# Nanobody design against a PaaI family thioesterase

The target is a PaaI family thioesterase from Actinomycetes.

Target sequence: MSGFIDHIGIDGSGEHQTLRTDERHRNASGGVQGGVIATLMDTAMGRAVSEGLDEGRVAMTLQLSISYLNRAEVGDVLTGIGRVRKRSKEITFVDADVVNQDGVEVAHGTATFTSTQPR

Starting nanobody, numbered sequentially along the chain: QVQLQESGGGLVQAGGSLRLSCAASGRTISNYSVAWFRQTPGKEREFVAAITARLGFPLYADSVKGRLTISRGNAKNTVSLQMNVLKPDDTAVYYCAAYGPGYPGGASYWGQGTQVTVSS

Backbone model:
């Protein structure tokens, strides 16, 4: 588990990446910080990409585009769900949703990923 | 605006199956995240399952995993909940809800509910 993902509190042990939001995630307006939602989405996308990679390769984000559709409130349990749309030789295209505990779609995103060998 | 109507409820013996349907009019249901909730008298509504708007990913409450399947039918503009191996504890009024985008929060649209009764 990376230090940043652990620090944010994202739980990747289950079927999906999840985050129980708390005061650490609060933005200035009282809701959940958009960057926290972006981190959850990126992590879920990376997991989806990684499931299709050759042994020894890791997923790397190239571009991420997010539409924030509904406000997330502190205390919400958020789930990140990524789906590979297409793999090409160098680039993998990914879609994702972030939903709250009631099934409300908080954000939708698209991304491009590549892969690399870790050092 | 979207208008929702549930159907498919009824009386069934434990171990049996029912298929609930949430029919939408006024808007295309696949543009919404859609959730099923259930409520017994005197208790708060309980989340059961949801399907996401764009990816169509299903989500389930732990209490129903493995027994229920949510799916979307574009031709009929419906979201369905297949309920297998029903237990008396599944007895409730089942509601569908559709969530549209909005800031600070999107509108939610609710059906009127359909009764499911599971006898032992």
């Amino acid at each position: 588990m990376s230090g940043f993902i652990d620090h944010i509190g994202i739980d990747g042990s289950g079927e999906h990446q999840t985050l129980r939001t708390d005061e650490r995630h609060r933005n200035a307006s009282g809701g959940v910080q958009g960057g926290v939602i972006a981190t959850l989405m990126d992590t879920a996308m990376g997991r989806a990409v990684s499931e299709g990679l050759d042994e020894g390769r890791v997923a790397m984000t190239l571009q991420l585009s997010i539409s924030y559709l509904n406000r997330a409130e502190v205390g919400d349990v958020l789930t990140g769900i990524g789906r590979v749309r297409k793999r090409s030789k160098e680039i993998t295209f990914v879609d994702a949703d972030v939903v709250n505990q009631d099934g409300v779609e908080v954000a939708h995103g698209t991304a491009t990923f590549t892969s690399t060998q870790p050092r | 605006q979207v208008q929702l109507q549930e159907s498919g409820g009824g009386l069934v013996q434990a171990g049996g199956s029912l298929r609930l349907s949430c029919a939408a009019s006024g808007r295309t249901i696949s543009n919404y995240s859609v959730a099923w909730f259930r409520q017994t008298p005197g208790k708060e509504r309980e989340f059961v399952a949801a399907i996401t708007a764009r990816l169509g990913f299903p989500l389930y409450a732990d209490s129903v995993k493995g027994r229920l399947t949510i799916s979307r039918g574009n031709a009929k503009n419906t979201v369905s909940l297949q309920m297998n191996v029903l237990k008396p504890d599944d007895t409730a009024v089942y509601y569908c809800a559709a969530y549209g985008p909005g800031y600070p929060g999107g509108a939610s649209y609710w059906g009127q509910g359909t009764q499911v009764t599971v006898s032992s």

Every structure and binding effect described here is a computational prediction, not a measurement.

1. With L59P in CDR2, binding is expected to fall sharply relative to the parent sequence. The binder's L59 packs against I81 and V99 on the target's strands, and the candidate cannot be placed reliably. Proline shortens that hydrophobic reach and removes a backbone NH, and either could be the cause.

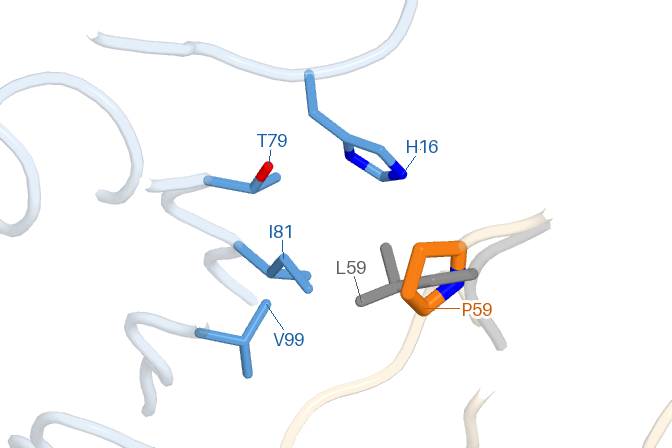
L59P overlaid on the parent pose near target H16, T79, I81 and V99, with the old side chain gray, the new one orange and target residues blue. These views use one predicted model apiece and draw its polar contacts as dashes; some don't hold up in repeat predictions, and the text doesn't count them.

2. Computationally, the candidate carrying R54Q in CDR2 binds far less favorably than the parent sequence. The arginine only grazes target L69 and E105, so the contacts hardly explain why no dependable pose emerges. Its positive charge may matter near the acidic E105.

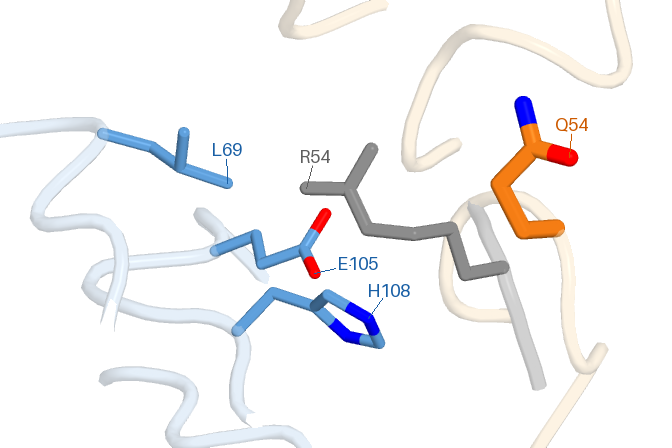
R54Q overlaid on the parent pose, with target L69, E105 and H108.

3. R54Y is predicted to weaken binding severely. The light contacts with target L69 and E105 again give way to an uncertain pose. Tyrosine supplies bulk and a hydrogen-bonding group but, like glutamine, no charge, which fits an electrostatic role for the arginine.

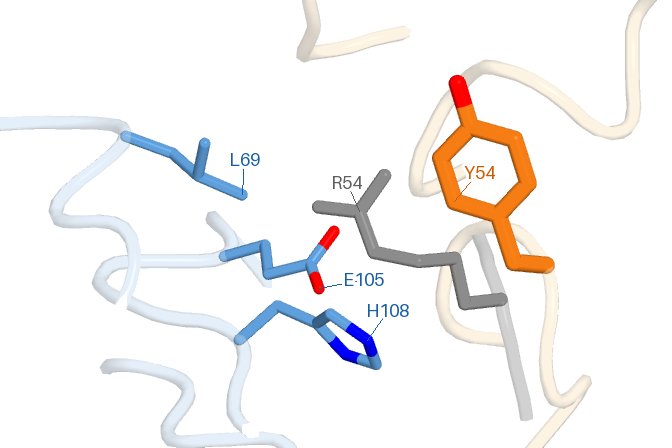
R54Y overlaid on the parent pose, with target L69, E105 and H108.

4. For R54I together with P101L in CDR3, the computed verdict is a much poorer binder. In the parent sequence, P101 rests on target L69, beside R54, but this candidate has no convincing pose. Losing the arginine could account for that alone, so we learn little about the leucine.

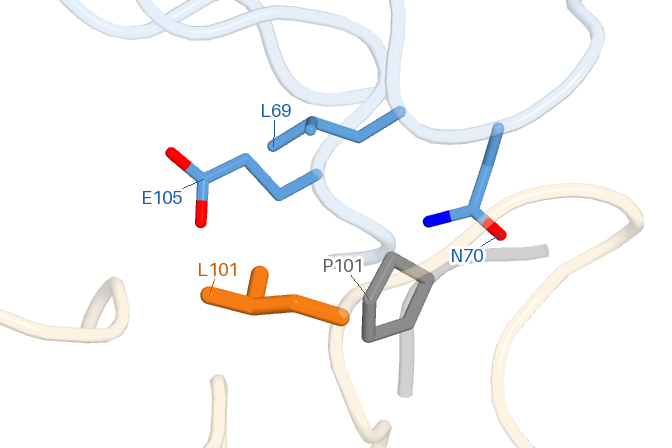
P101L with target L69, N70 and E105.

5. With P101T, binding is expected to rise sharply. Threonine keeps the packing on target L69, and the gains appear around it: the binder's Y99 hydrogen-bonds to the backbone of target D102, the G100 backbone bonds to target N70, and P104 packs on target R71. Releasing the proline ring probably lets CDR3 settle more closely against these loops. This candidate becomes the parent sequence.

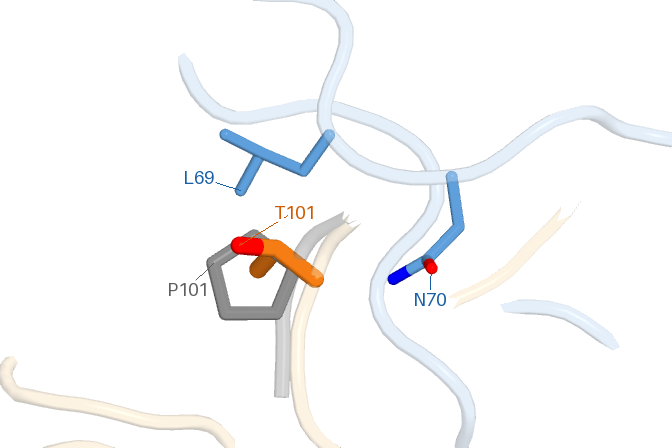
P101T with target L69 and N70.

6. In the model, the candidate combining F57D in CDR2 with T101F binds far less favorably than the parent sequence. F57 lies across target I81, R83, A96 and D97, and T101 against L69, whereas the candidate has no well-defined placement. An aspartate near target D97 could be repelled, or a phenyl ring could crowd L69, and we cannot separate the two.

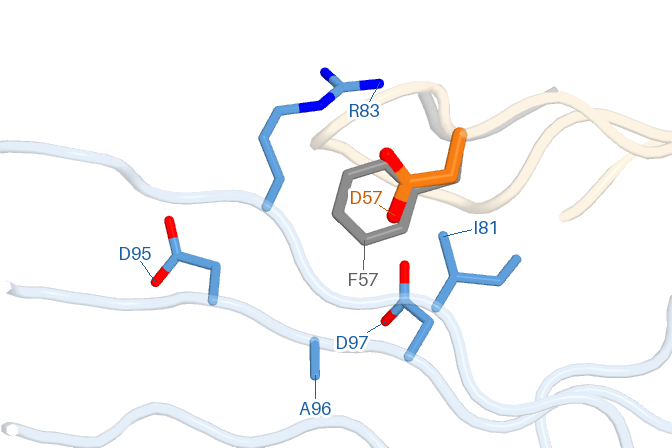
F57D overlaid on the parent pose, with target I81, R83, D95, A96 and D97.

7. G102F in CDR3 is predicted to weaken binding greatly. The glycine's backbone hydrogen-bonds to the backbone of target L69 and also to N70, and no trustworthy pose survives the change. Such a close main-chain approach probably leaves no room for a ring.

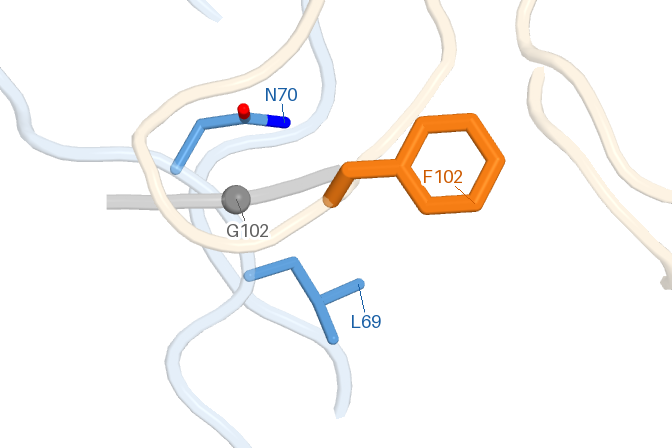
G102F overlaid on the parent pose, with target L69 and N70.

8. The predicted verdict on L55P in CDR2 is a badly impaired binder. The leucine packs against D95 and H108 on the target's strands, while the proline candidate cannot be positioned with confidence. Proline likely both loses that reach and constrains the loop.

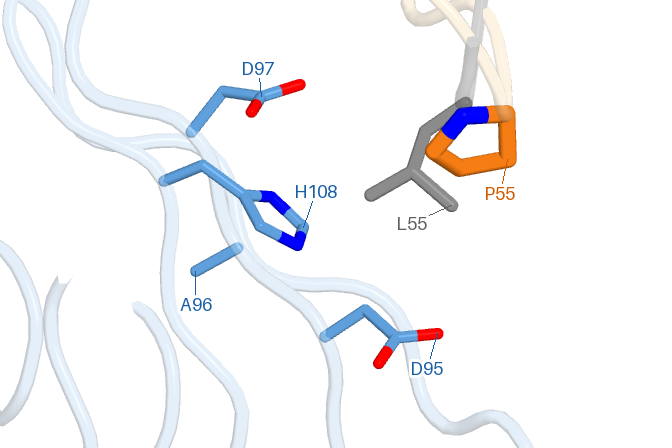
L55P overlaid on the parent pose, with target D95, A96, D97 and H108.

9. With Y99F in CDR3, binding is expected to drop steeply. The tyrosine packs on target G103 and V104 and hydrogen-bonds to the backbone of D102. Phenylalanine lacks only the hydroxyl, yet the pose becomes unreliable, which suggests that this position needs a polar group.

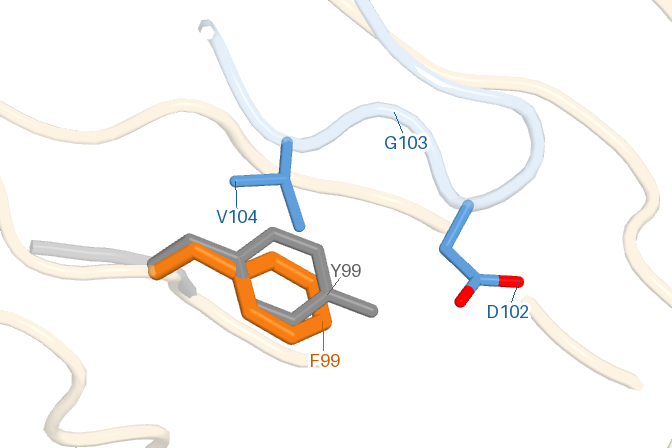
Y99F overlaid on the parent pose, with target D102, G103 and V104.

10. Computationally, the candidate carrying G56N in CDR2 and Y99H binds more favorably than the parent sequence. Asparagine, like the glycine, only brushes target R83. Histidine keeps the bond to the target's D102 backbone and the packing on V104, though not on G103. The binder's S33 and T52 now pack on target E105, and the R54 backbone bonds to it, while T52 loses its packing on D97 and F57 on A96 and D97. The shift toward E105 may explain the gain, but neither change can be credited alone. Both are carried forward.

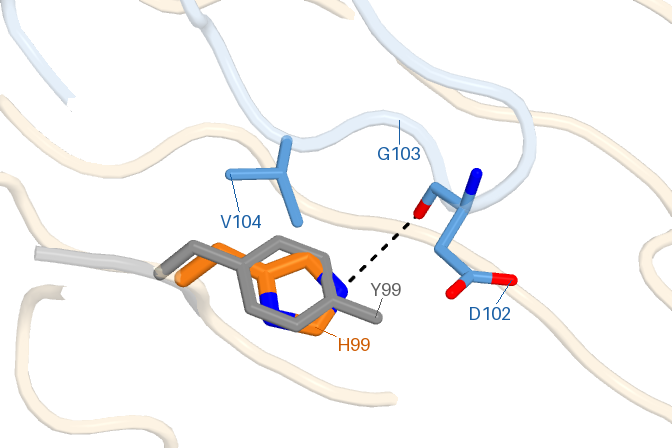
Y99H with target D102, G103 and V104.

11. S33V in CDR1, paired with L59S, is predicted to weaken binding drastically. S33 bonds to the backbone of target G103 and packs on E105, and L59 covers target H16, I81 and V99. The candidate yields no credible pose. Valine cannot make the side-chain hydrogen bond and serine offers little hydrophobic surface, so either could be responsible.

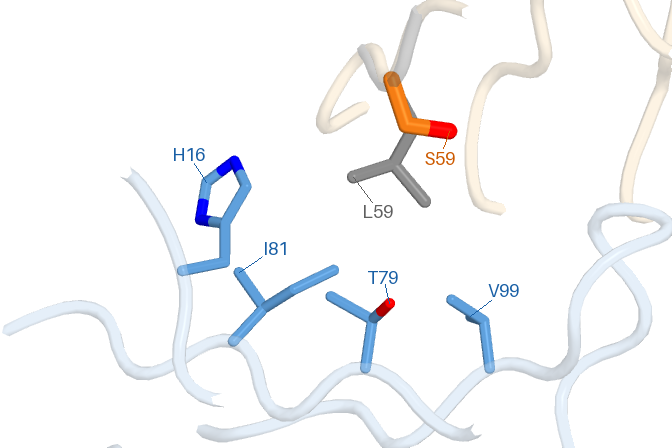
L59S overlaid on the parent pose, with target H16, T79, I81 and V99.

12. For G106S in CDR3, the computed verdict is a poorer binder. Glycine's backbone bond to target N70 dwindles to a glancing contact. The binder's T52 regains packing on D97, but S33, T52 and R54 lose their contacts with target E105. Even a small side chain here seems to displace the binder.

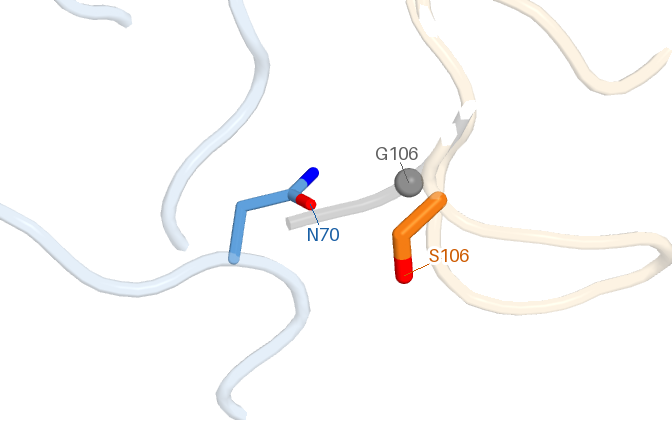
G106S with target N70.

13. With F57A, binding is expected to increase. Alanine gives up the ring's contact with target H16 but still packs on I81. Meanwhile the binder's T52 packs on target D97 and the L55 backbone hydrogen-bonds to it, so removing the ring probably lets CDR2 sit closer to that strand. This is the new parent sequence.

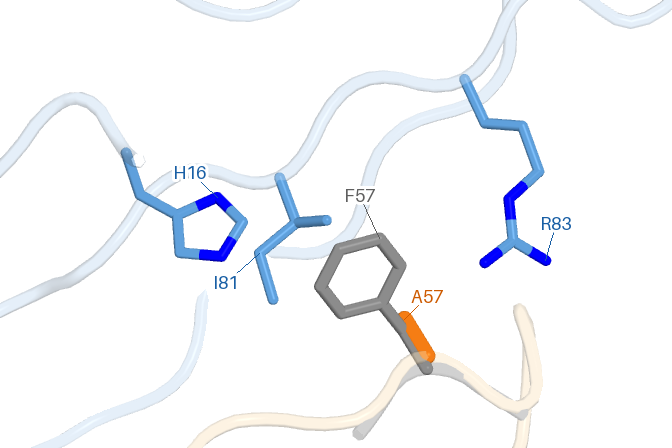
F57A with target H16, I81 and R83.

14. In the model, the candidate carrying L55H binds far less favorably than the parent sequence. Histidine keeps the backbone bond to target R83 and the packing on D95, D97 and H108, but loses A96 and bonds to D97 through its side chain instead of its backbone. The binder's R54 loses its packing on target L69 and its backbone bond to E105. New contacts from L59 to target T79 and from G102 to N70 apparently cannot offset a reseated CDR2.

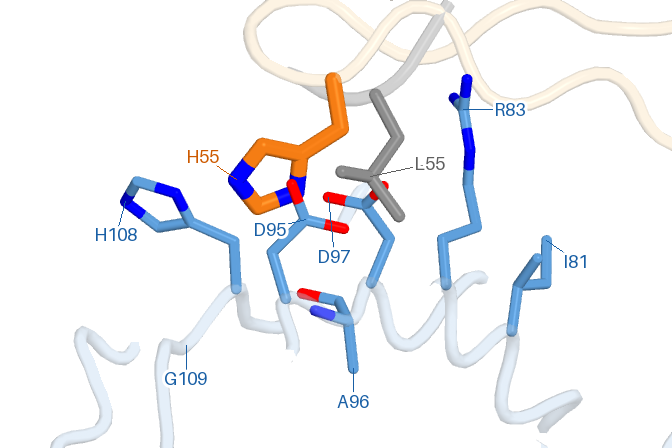
L55H with target I81, R83, D95, A96, D97, H108 and G109.

15. Y103M in CDR3 is predicted to leave binding about the same. Methionine packs along target Y68, L69, N70 and R71 just as tyrosine does, so a sizeable side chain seems to suffice, aromatic or not. The parent sequence keeps its tyrosine.

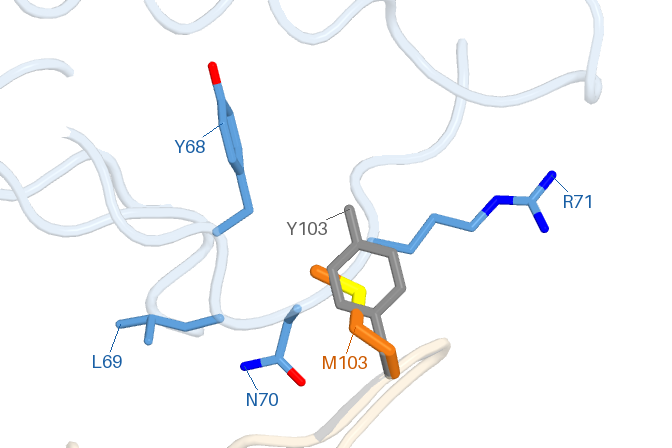
Y103M with target Y68, L69, N70 and R71.

16. The predicted verdict on A57E with T101S is a weaker binder. Glutamate retains the packing on target I81 and adds a salt bridge to R83. Serine, however, only skims target L69 and N70, and the binder's Y103 also comes off L69. Losing threonine's methyl group may cost more than the salt bridge returns, though neither change is tested alone.

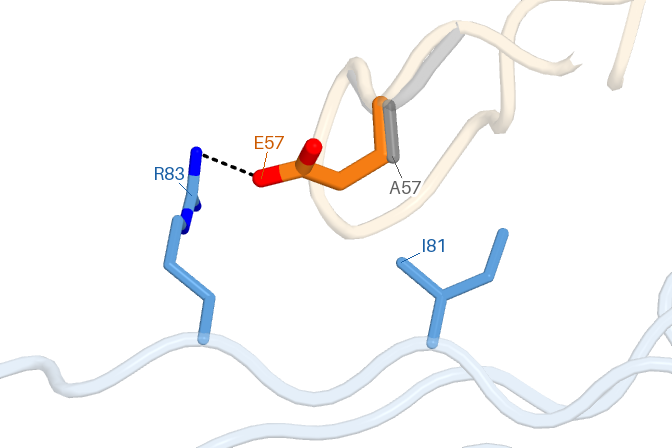
A57E with target I81 and R83.

17. With L55F, binding is expected to decrease sharply. Phenylalanine keeps the backbone bond to target R83 and packs on R83, D95 and H108, but loses A96 and both contacts with D97. The binder's R54 also loses its packing on target L69 and its backbone bond and salt bridge to E105. As with histidine, a flat ring seems to fit leucine's place poorly and unseat its neighbor.

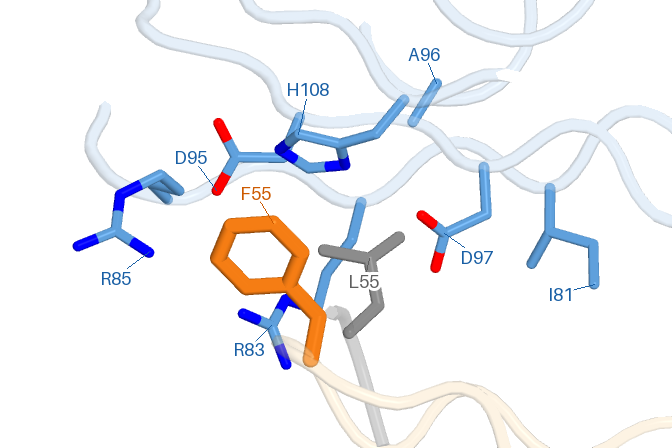
L55F with target I81, R83, R85, D95, A96, D97 and H108.

The best design is candidate 13, which carries G56N, F57A, Y99H and P101T. It has a confidently modelled interface and is predicted to bind far better than the starting nanobody.

Final sequence: QVQLQESGGGLVQAGGSLRLSCAASGRTISNYSVAWFRQTPGKEREFVAAITARLNAPLYADSVKGRLTISRGNAKNTVSLQMNVLKPDDTAVYYCAAHGTGYPGGASYWGQGTQVTVSS

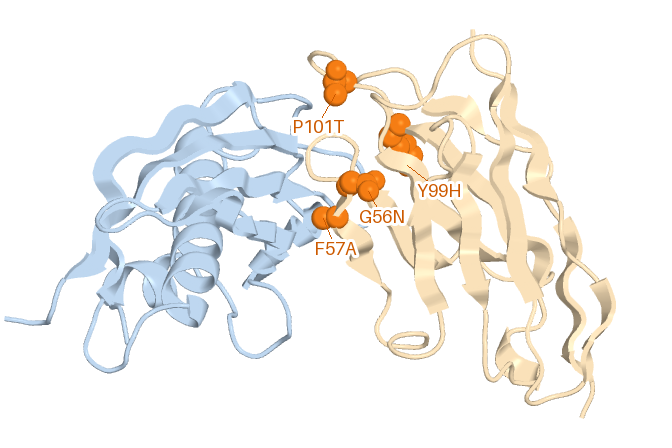
The final complex, with the target pale blue, the binder pale orange and side chains that differ from the start as orange spheres.

Against this target, the predictions favor a CDR3 that lies close along Y68 to R71 and bonds through its backbone. That means glycine at binder positions 102 and 106, threonine rather than proline at 101, and a sizeable side chain such as tyrosine or methionine at 103. Position 99 does best with a polar ring, histidine or tyrosine, that can bond to the target's D102 backbone. In the final model, framework F37 and F47 also pack on D102, S33 bonds to the backbone of target G103, and K65 pairs with target E15.

In CDR2, the predictions favor arginine at 54 to pair with target E105, leucine at 55 against D95 to D97 and H108, alanine at 57 over I81, and leucine at 59 on V99, with T52 bonding to D97. They argue against neutral replacements at 54, aromatic rings at 55, proline at 55 or 59, phenylalanine at 99, and added side chains at 102 or 106.